Engineer: The target is the surface-adhesin protein E-like domain-containing protein from an unclassified Sphingomonas, possibly one domain of it: MLMVAQDDNPWRKVATADTGAIWSVRANDLANEGEMNPVFWATADYSADRTVRVRSSKRRFAIDCAAATYQVLANIDYDPQGNVVDSTNEAANRYRHRPIAPETIGEELAKAACPTGKYGG

The starting nanobody, numbered sequentially like the target rather than by an antibody scheme, is: EVQLVESGGGLVQPGGSLRLSCTTSTSFFDLLVMGWYRQAPGKQRELVASIYRGGGTEYADSMKGRFTISRDNARNTVFLEMNNLTTEDTAVYYCNAIPDPVYFPDATYWGQGTQVTVSS

Predicted starting complex, target first:
Amino acid sequence: MLMVAQDDNPWRKVATADTGAIWSVRANDLANEGEMNPVFWATADYSADRTVRVRSSKRRFAIDCAAATYQVLANIDYDPQGNVVDSTNEAANRYRHRPIAPETIGEELAKAACPTGKYGG
Amino acid sequence: EVQLVESGGGLVQPGGSLRLSCTTSTSFFDLLVMGWYRQAPGKQRELVASIYRGGGTEYADSMKGRFTISRDNARNTVFLEMNNLTTEDTAVYYCNAIPDPVYFPDATYWGQGTQVTVSS
């Protein structure tokens, strides 16, 4: 039997949106559990989300846990065949240091990325 | 809340062209995936075109080569340029916005629509 190499940077599910989109974070980006300014990749799987036409997204976030703000550093959207249908980078992105609003995916990402008790509890 | 106002509809002869505009009142235009849909009498609302936050576009197969979606983030406006119109293009055209779920609670916003009539 062939050994399959283990994925040593797995995706960890952190939220399911009310629409069915599944959000996950890349675990090793968050290895420093005390980090107050984490930078990390997240994915969204929209296969069960009928309000979104793309199949998946990858996003890179920077969160300021003390200020409760975030910045989207990159976004890549994929169709069901895995082709890129859209992408943005920091230079094209005007979301710098935006407040994290309650009851959003941004809040769930902050709860997952920030040290326990340092964001929304 | 995202409010969408469409304009540019009207009566046009077959083979003609129109440009639709959709302007939002919100300052968060750059967080929106924008689209145009249409609904002809007795039919279901159907996608015409989508434009993503980074400018990537998708079109329904029946619209390829005749319609062009674009956005102007400085003016908070999305456009649909429609060329080579036929009577089959007669419909109410709706602007659609899907805000970034990271920033907004899950929602989909629709304009009131603008009528396009292609007279035979």

Analyst: The structures, and whether each change helps, harms or preserves binding, are computed rather than measured.

Engineer: The first variant changes the binder's R to L at position 53, G to K at 54 and Y to W at 103. Is it an improvement or a regression?

Analyst: A large predicted regression from the start. Originally, in CDR2, binder R53 forms a salt bridge with target D77, though near the like-charged target R59, and G54's backbone hydrogen-bonds to target D86. In CDR3, Y103 rests against target Y70 and R98. The variant cannot be placed reliably, and no single substitution can be blamed.

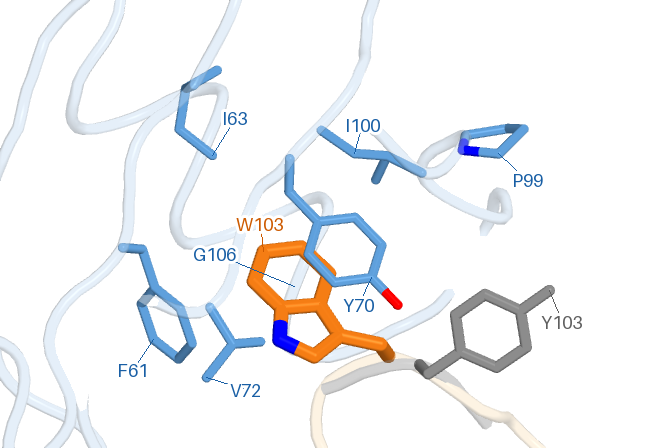
Y to W at position 103 near target Y70 and V72, with the old side chain gray, the new one orange and target residues blue. Dashes in these pictures mark polar contacts in a single prediction; the text counts only contacts that most of the models share.

Engineer: After D to N at position 30, in CDR1, does the binder attach better?

Analyst: No, it is predicted to attach less well, so the start remains the current lead. D30 touches target Y95, hydrogen-bonds to it through the backbone and forms a salt bridge with target R98. Asparagine is similarly sized but neutral, which suggests the charge matters, although its own contacts are uncertain.

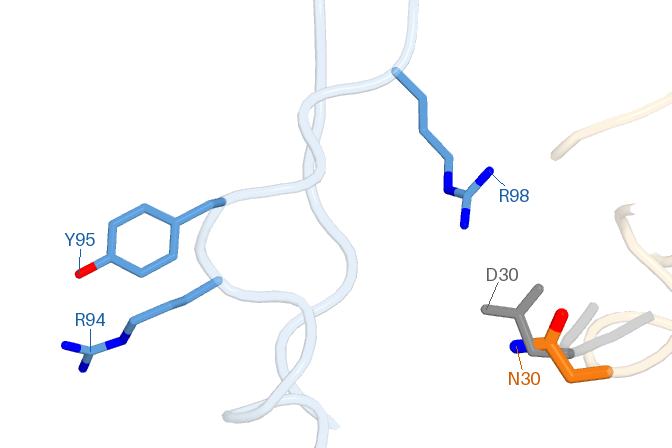
D to N at position 30, with target R94, Y95 and R98.

Engineer: How would S to Q at position 50, in CDR2, change the interaction?

Analyst: It is predicted to strengthen it greatly, and this becomes the current lead. S50 only grazes target R53, whereas Q50 hydrogen-bonds to the backbone of target T51 and R53 and lies against V52. The longer side chain probably reaches a loop that serine cannot grip. Binder Y52 also gains hydrogen bonds to that loop's backbone and contact with target V85, though binder E58 loses its salt bridge with target R53.

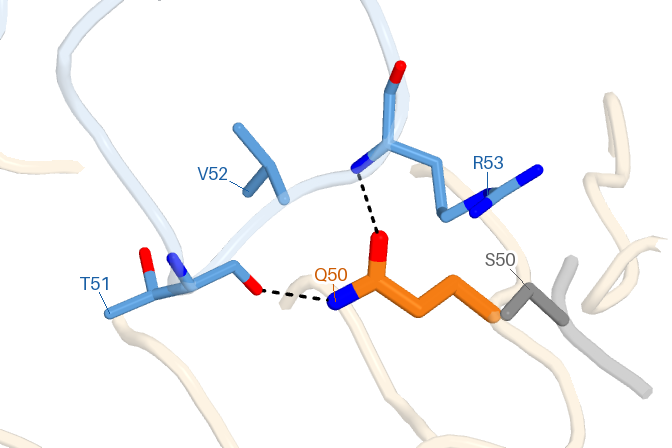
S to Q at position 50, with target T51, V52 and R53.

Engineer: With R to Y at position 53, Y to F at 59 and Y to F at 103, does binding go down?

Analyst: No, predicted binding goes up, and all three carry forward. Binder Y53 replaces a positive charge near target R59 with a hydrogen bond to it, and adds a backbone bond to target D86. Binder F59 keeps its backbone bond to target R53, and F103 still lies against target Y70, V72 and R98. Relief of repulsion is plausible, but the variant does not isolate it.

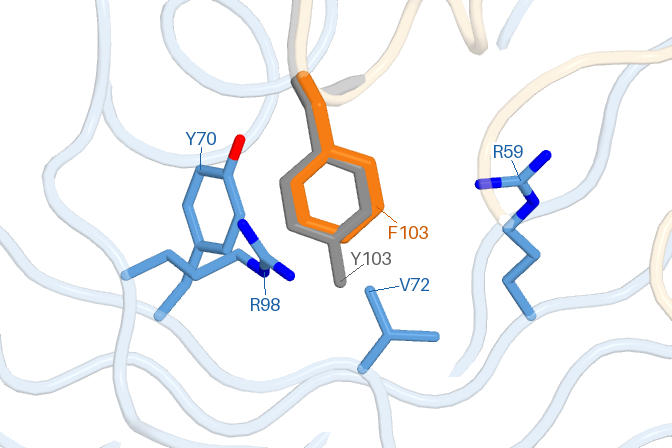
Y to F at position 103, with target Y70, V72 and R98.

Engineer: Take Y to Q at position 52, G to D at 55 and F to N at 103. Is the effect on affinity positive, negative or null?

Analyst: Strongly negative in the prediction, with no dependable pose. The binder gives up the Y52 ring against target V54, V85 and D86, and the F103 ring against target Y70, V72 and R98. G55's backbone bonds to target D86, so aspartate there might also be repelled.

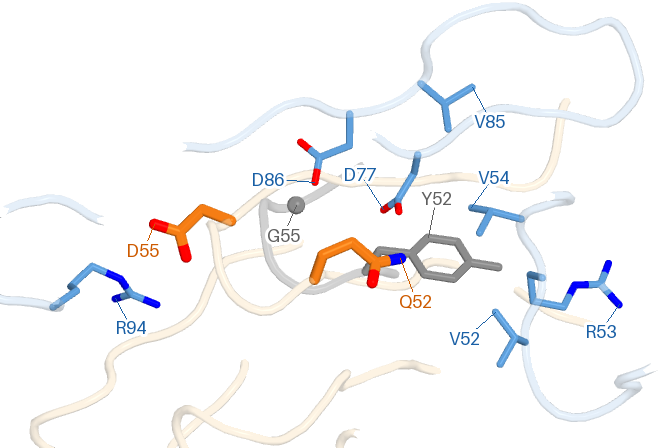
Y to Q at position 52 and G to D at 55, with target V54, V85 and D86.

Engineer: Does G to P at position 56 sacrifice binding strength?

Analyst: Yes, a great deal of predicted strength. In the current lead, this CDR2 glycine hydrogen-bonds to target D86 through its backbone. Proline lacks an amide hydrogen and restricts the backbone, so it may break that bond or distort the turn, though no reliable pose shows which.

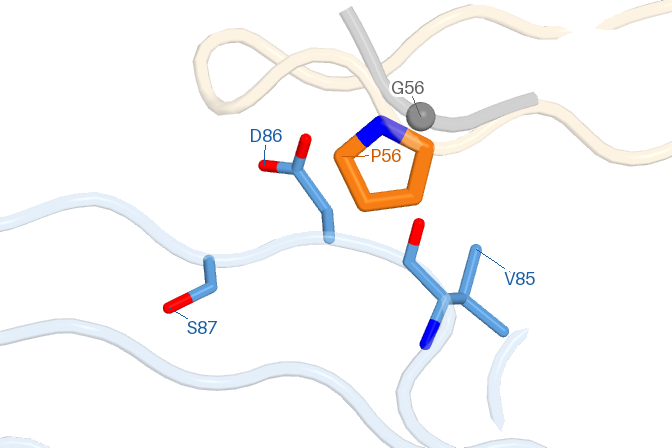
G to P at position 56, laid onto the earlier design's pose beside target V85, D86 and S87.

Engineer: Is combining Y to V at position 53, V to H at 102 and D to Y at 106 a step forward or back?

Analyst: A long step back in modelled binding, with the new contacts unresolved. In the current lead, Y53 bonds to target R59, D106 bonds to the backbone of target D18, and V102 nestles among target W23, R59, F61, Y70 and I105. A larger, polar histidine may suit that mostly hydrophobic pocket poorly, but any of the three could contribute.

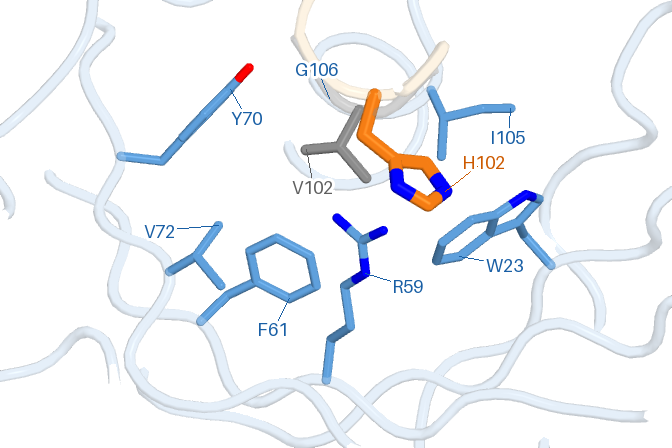
V to H at position 102, laid onto the earlier design's pose among target W23, F61, Y70 and I105.

Engineer: Does the binder hold on better after Y to F at position 53?

Analyst: No, it is expected to hold about as before, and the current lead keeps Y53. Phenylalanine loses the hydrogen bond to target R59 while retaining the backbone bond to target D86. The hydroxyl therefore seems dispensable.

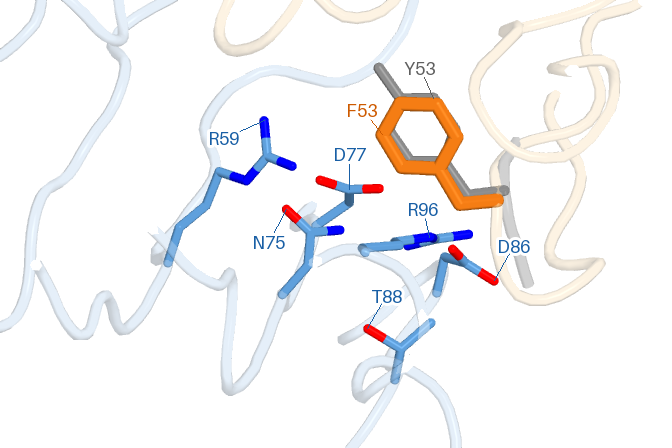
Y to F at position 53, with target R59, D77 and D86.

Engineer: What would Q to L at position 50, G to R at 54 and F to G at 59 do to the interaction?

Analyst: They are predicted to weaken it severely, leaving no trustworthy pose. Leucine cannot reproduce Q50's side-chain hydrogen bonds to target T51 and R53. Bulk at binder position 54 and flexibility at 59 might also disturb their backbone bonds to target D86 and R53, respectively.

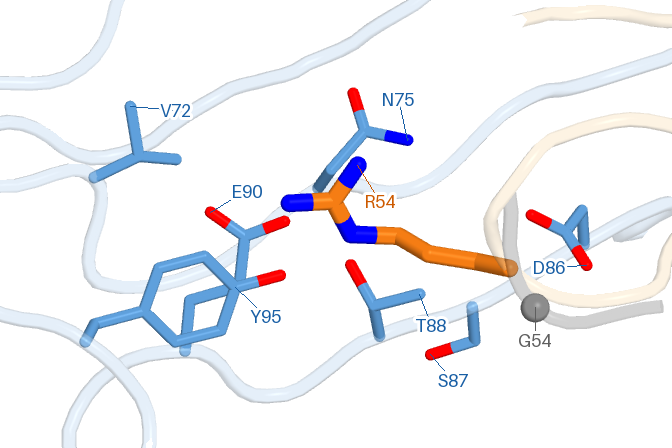
G to R at position 54, laid onto the earlier design's pose near target D86, S87 and T88.

Engineer: After G to N at position 54, G to M at 56 and V to N at 102, does binding fall?

Analyst: Yes, computed binding falls steeply, and the binder sits differently. N54 and M56 lie against target R53, whereas the glycines bonded to target D86. Of the pocket around binder V102, N102 retains only target I105, and its backbone bond shifts there from target G106. Both loops appear dislodged, though the causes cannot be separated.

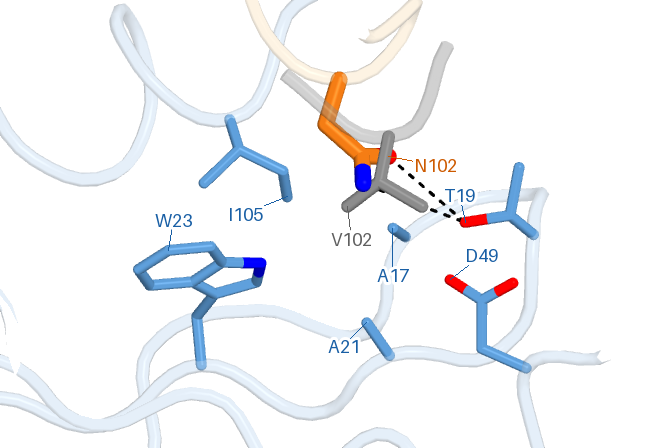
V to N at position 102, with the old binder laid onto the new pose near target W23 and I105.

Engineer: Is Y to S at position 53 positive, negative or neutral for affinity?

Analyst: Strongly negative, as modelled. Y53 bonds to target R59 and D86, while serine merely brushes target D86 and R94. Since phenylalanine is tolerated, the ring's bulk probably helps hold this part of CDR2 in place.

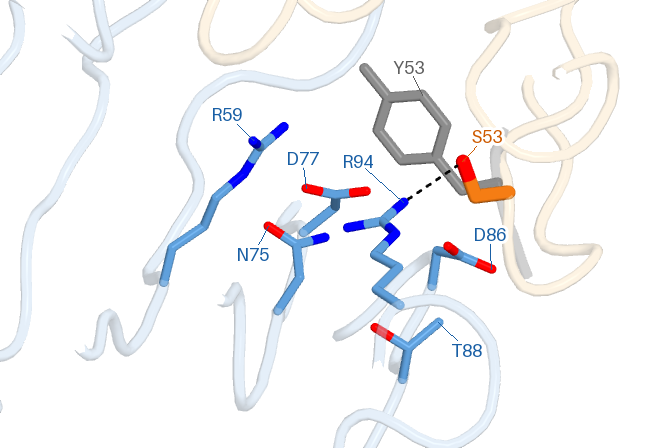
Y to S at position 53, with target R59, D86 and R94.

Engineer: Do L to F at position 31, Y to F at 53 and G to K at 56 cost binding strength?

Analyst: Yes, the predicted cost is large, and the binder has no convincing placement. Because F53 alone is tolerated, suspicion falls on the others. Lysine could upset the turn where G56 bonds to target D86, or a ring could fit badly where L31 only skims target R98.

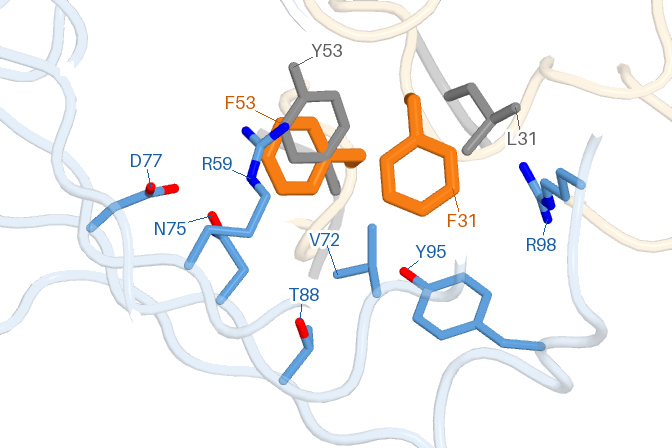
Y to F at position 53 and L to F at 31, with target R59, Y95 and R98.

Engineer: Is G to A at position 54 an improvement or a regression?

Analyst: A predicted improvement, and it becomes the current lead. Both residues make the same backbone hydrogen bond to target D86, so the contacts do not explain the gain. Alanine may steady the turn while adding little bulk.

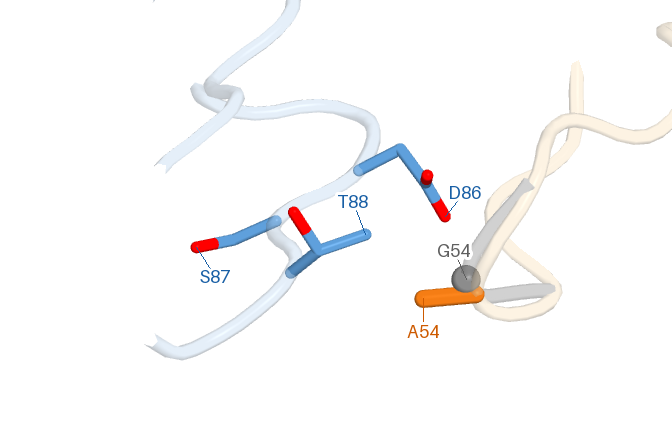
G to A at position 54, with target D86, S87 and T88.

Engineer: With Y to T at position 52, F to L at 59 and T to F at 108, does the binder attach better?

Analyst: No, far less well by prediction, and its pose is uncertain. Threonine probably cannot match Y52's reach to the backbone of target R53 and V54. However, F59 also bonds to target R53, and T108 in CDR3 grazes target T51, so the loss may be shared.

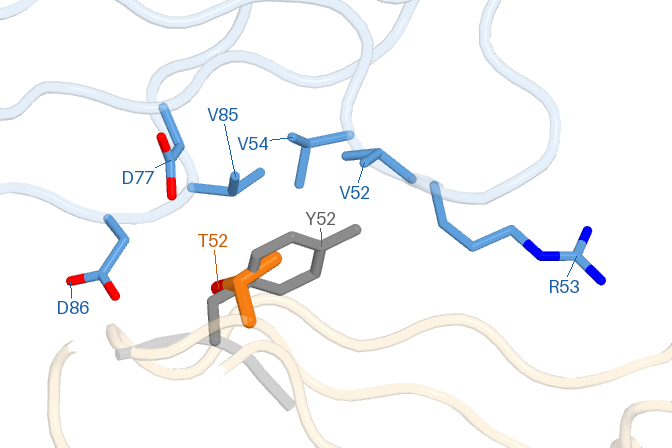
Y to T at position 52, with target R53, V54 and D86.

Engineer: How would Y to V at position 52 alone alter the interaction?

Analyst: It is expected to weaken it greatly. Valine still touches target D86, but loses tyrosine's hydrogen bonds to target R53 and V54 and its packing against V54. Binder Y53 also loses its bond to target D86. Binder E58 shifts from target V85 to V54, and P101 gains packing with target I105, apparently without compensating.

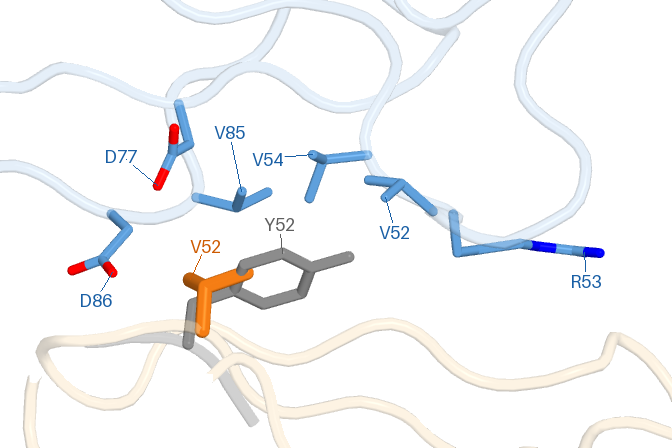
Y to V at position 52, with target R53, V54 and D86.

Engineer: Does binding drop with Y to S at position 52?

Analyst: Yes, predicted binding drops sharply. Serine trades tyrosine's contacts for a hydrogen bond to target D86, while binder Y53, A54 and G55 all lose their backbone bonds to that residue. With the valine result, this suggests Y52 both grips the target loop and positions the CDR2 turn.

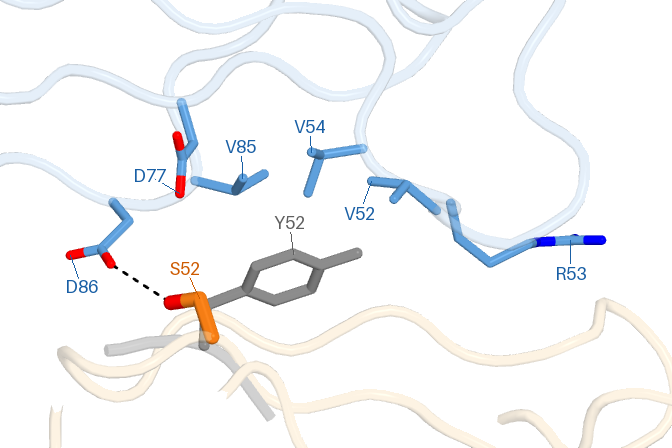
Y to S at position 52, with target V54, V85 and D86.

Engineer: Is the effect of P to S at position 101, in CDR3, positive, negative or null?

Analyst: Negative for predicted affinity, so P101 stays. The bond between its backbone and that of target I105 survives, and binder D30 gains contact with target R94, so the contacts leave the loss unexplained. Proline's rigidity may help shape CDR3.

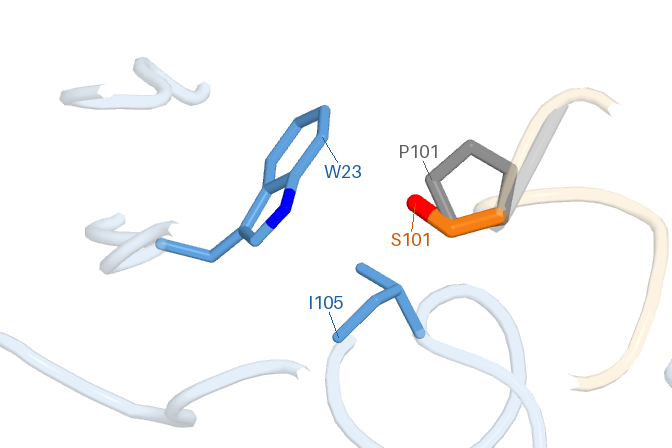
P to S at position 101, with target W23 and I105.

Engineer: Which design is best overall?

Analyst: The one with S to Q at position 50, R to Y at 53, G to A at 54, and Y to F at both 59 and 103. Its interface is confidently modelled, and its predicted binding is far better than the start's: EVQLVESGGGLVQPGGSLRLSCTTSTSFFDLLVMGWYRQAPGKQRELVAQIYYAGGTEFADSMKGRFTISRDNARNTVFLEMNNLTTEDTAVYYCNAIPDPVFFPDATYWGQGTQVTVSS

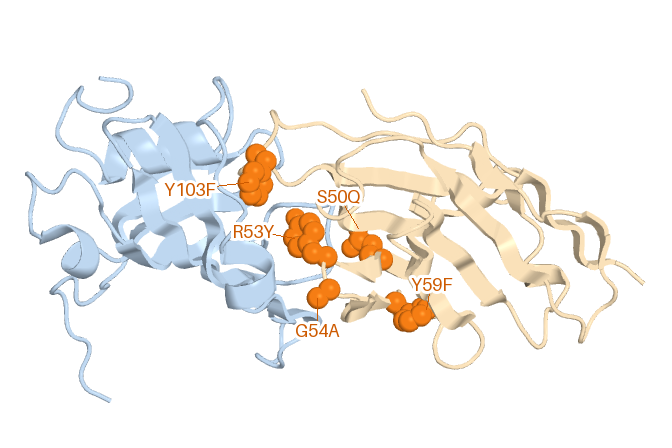
The final complex, with the target pale blue, the binder pale orange and side chains that differ from the start as orange spheres.

Engineer: What does this target want from a binder?

Analyst: In CDR2, the predictions favor side chains that reach and hydrogen-bond to the target backbone from T51 to V54: glutamine at 50 and tyrosine at 52. They favor an aromatic ring at 53, followed by A54, G55 and G56, a compact turn whose backbone holds target D86.

In CDR3, they favor keeping proline at 101, valine at 102 in the hydrophobic pocket, and a phenyl ring at 103 against target Y70, V72 and R98. Binder D100 and D61 pair with target R59 and R53, though neither is varied, and aspartate beats asparagine at 30 in the starting design.

They disfavor small side chains at 52 or 53 and proline at 56. Large or charged residues at 54 to 56 and polar ones at 102 or 103 also look risky, though that evidence comes only from combined substitutions.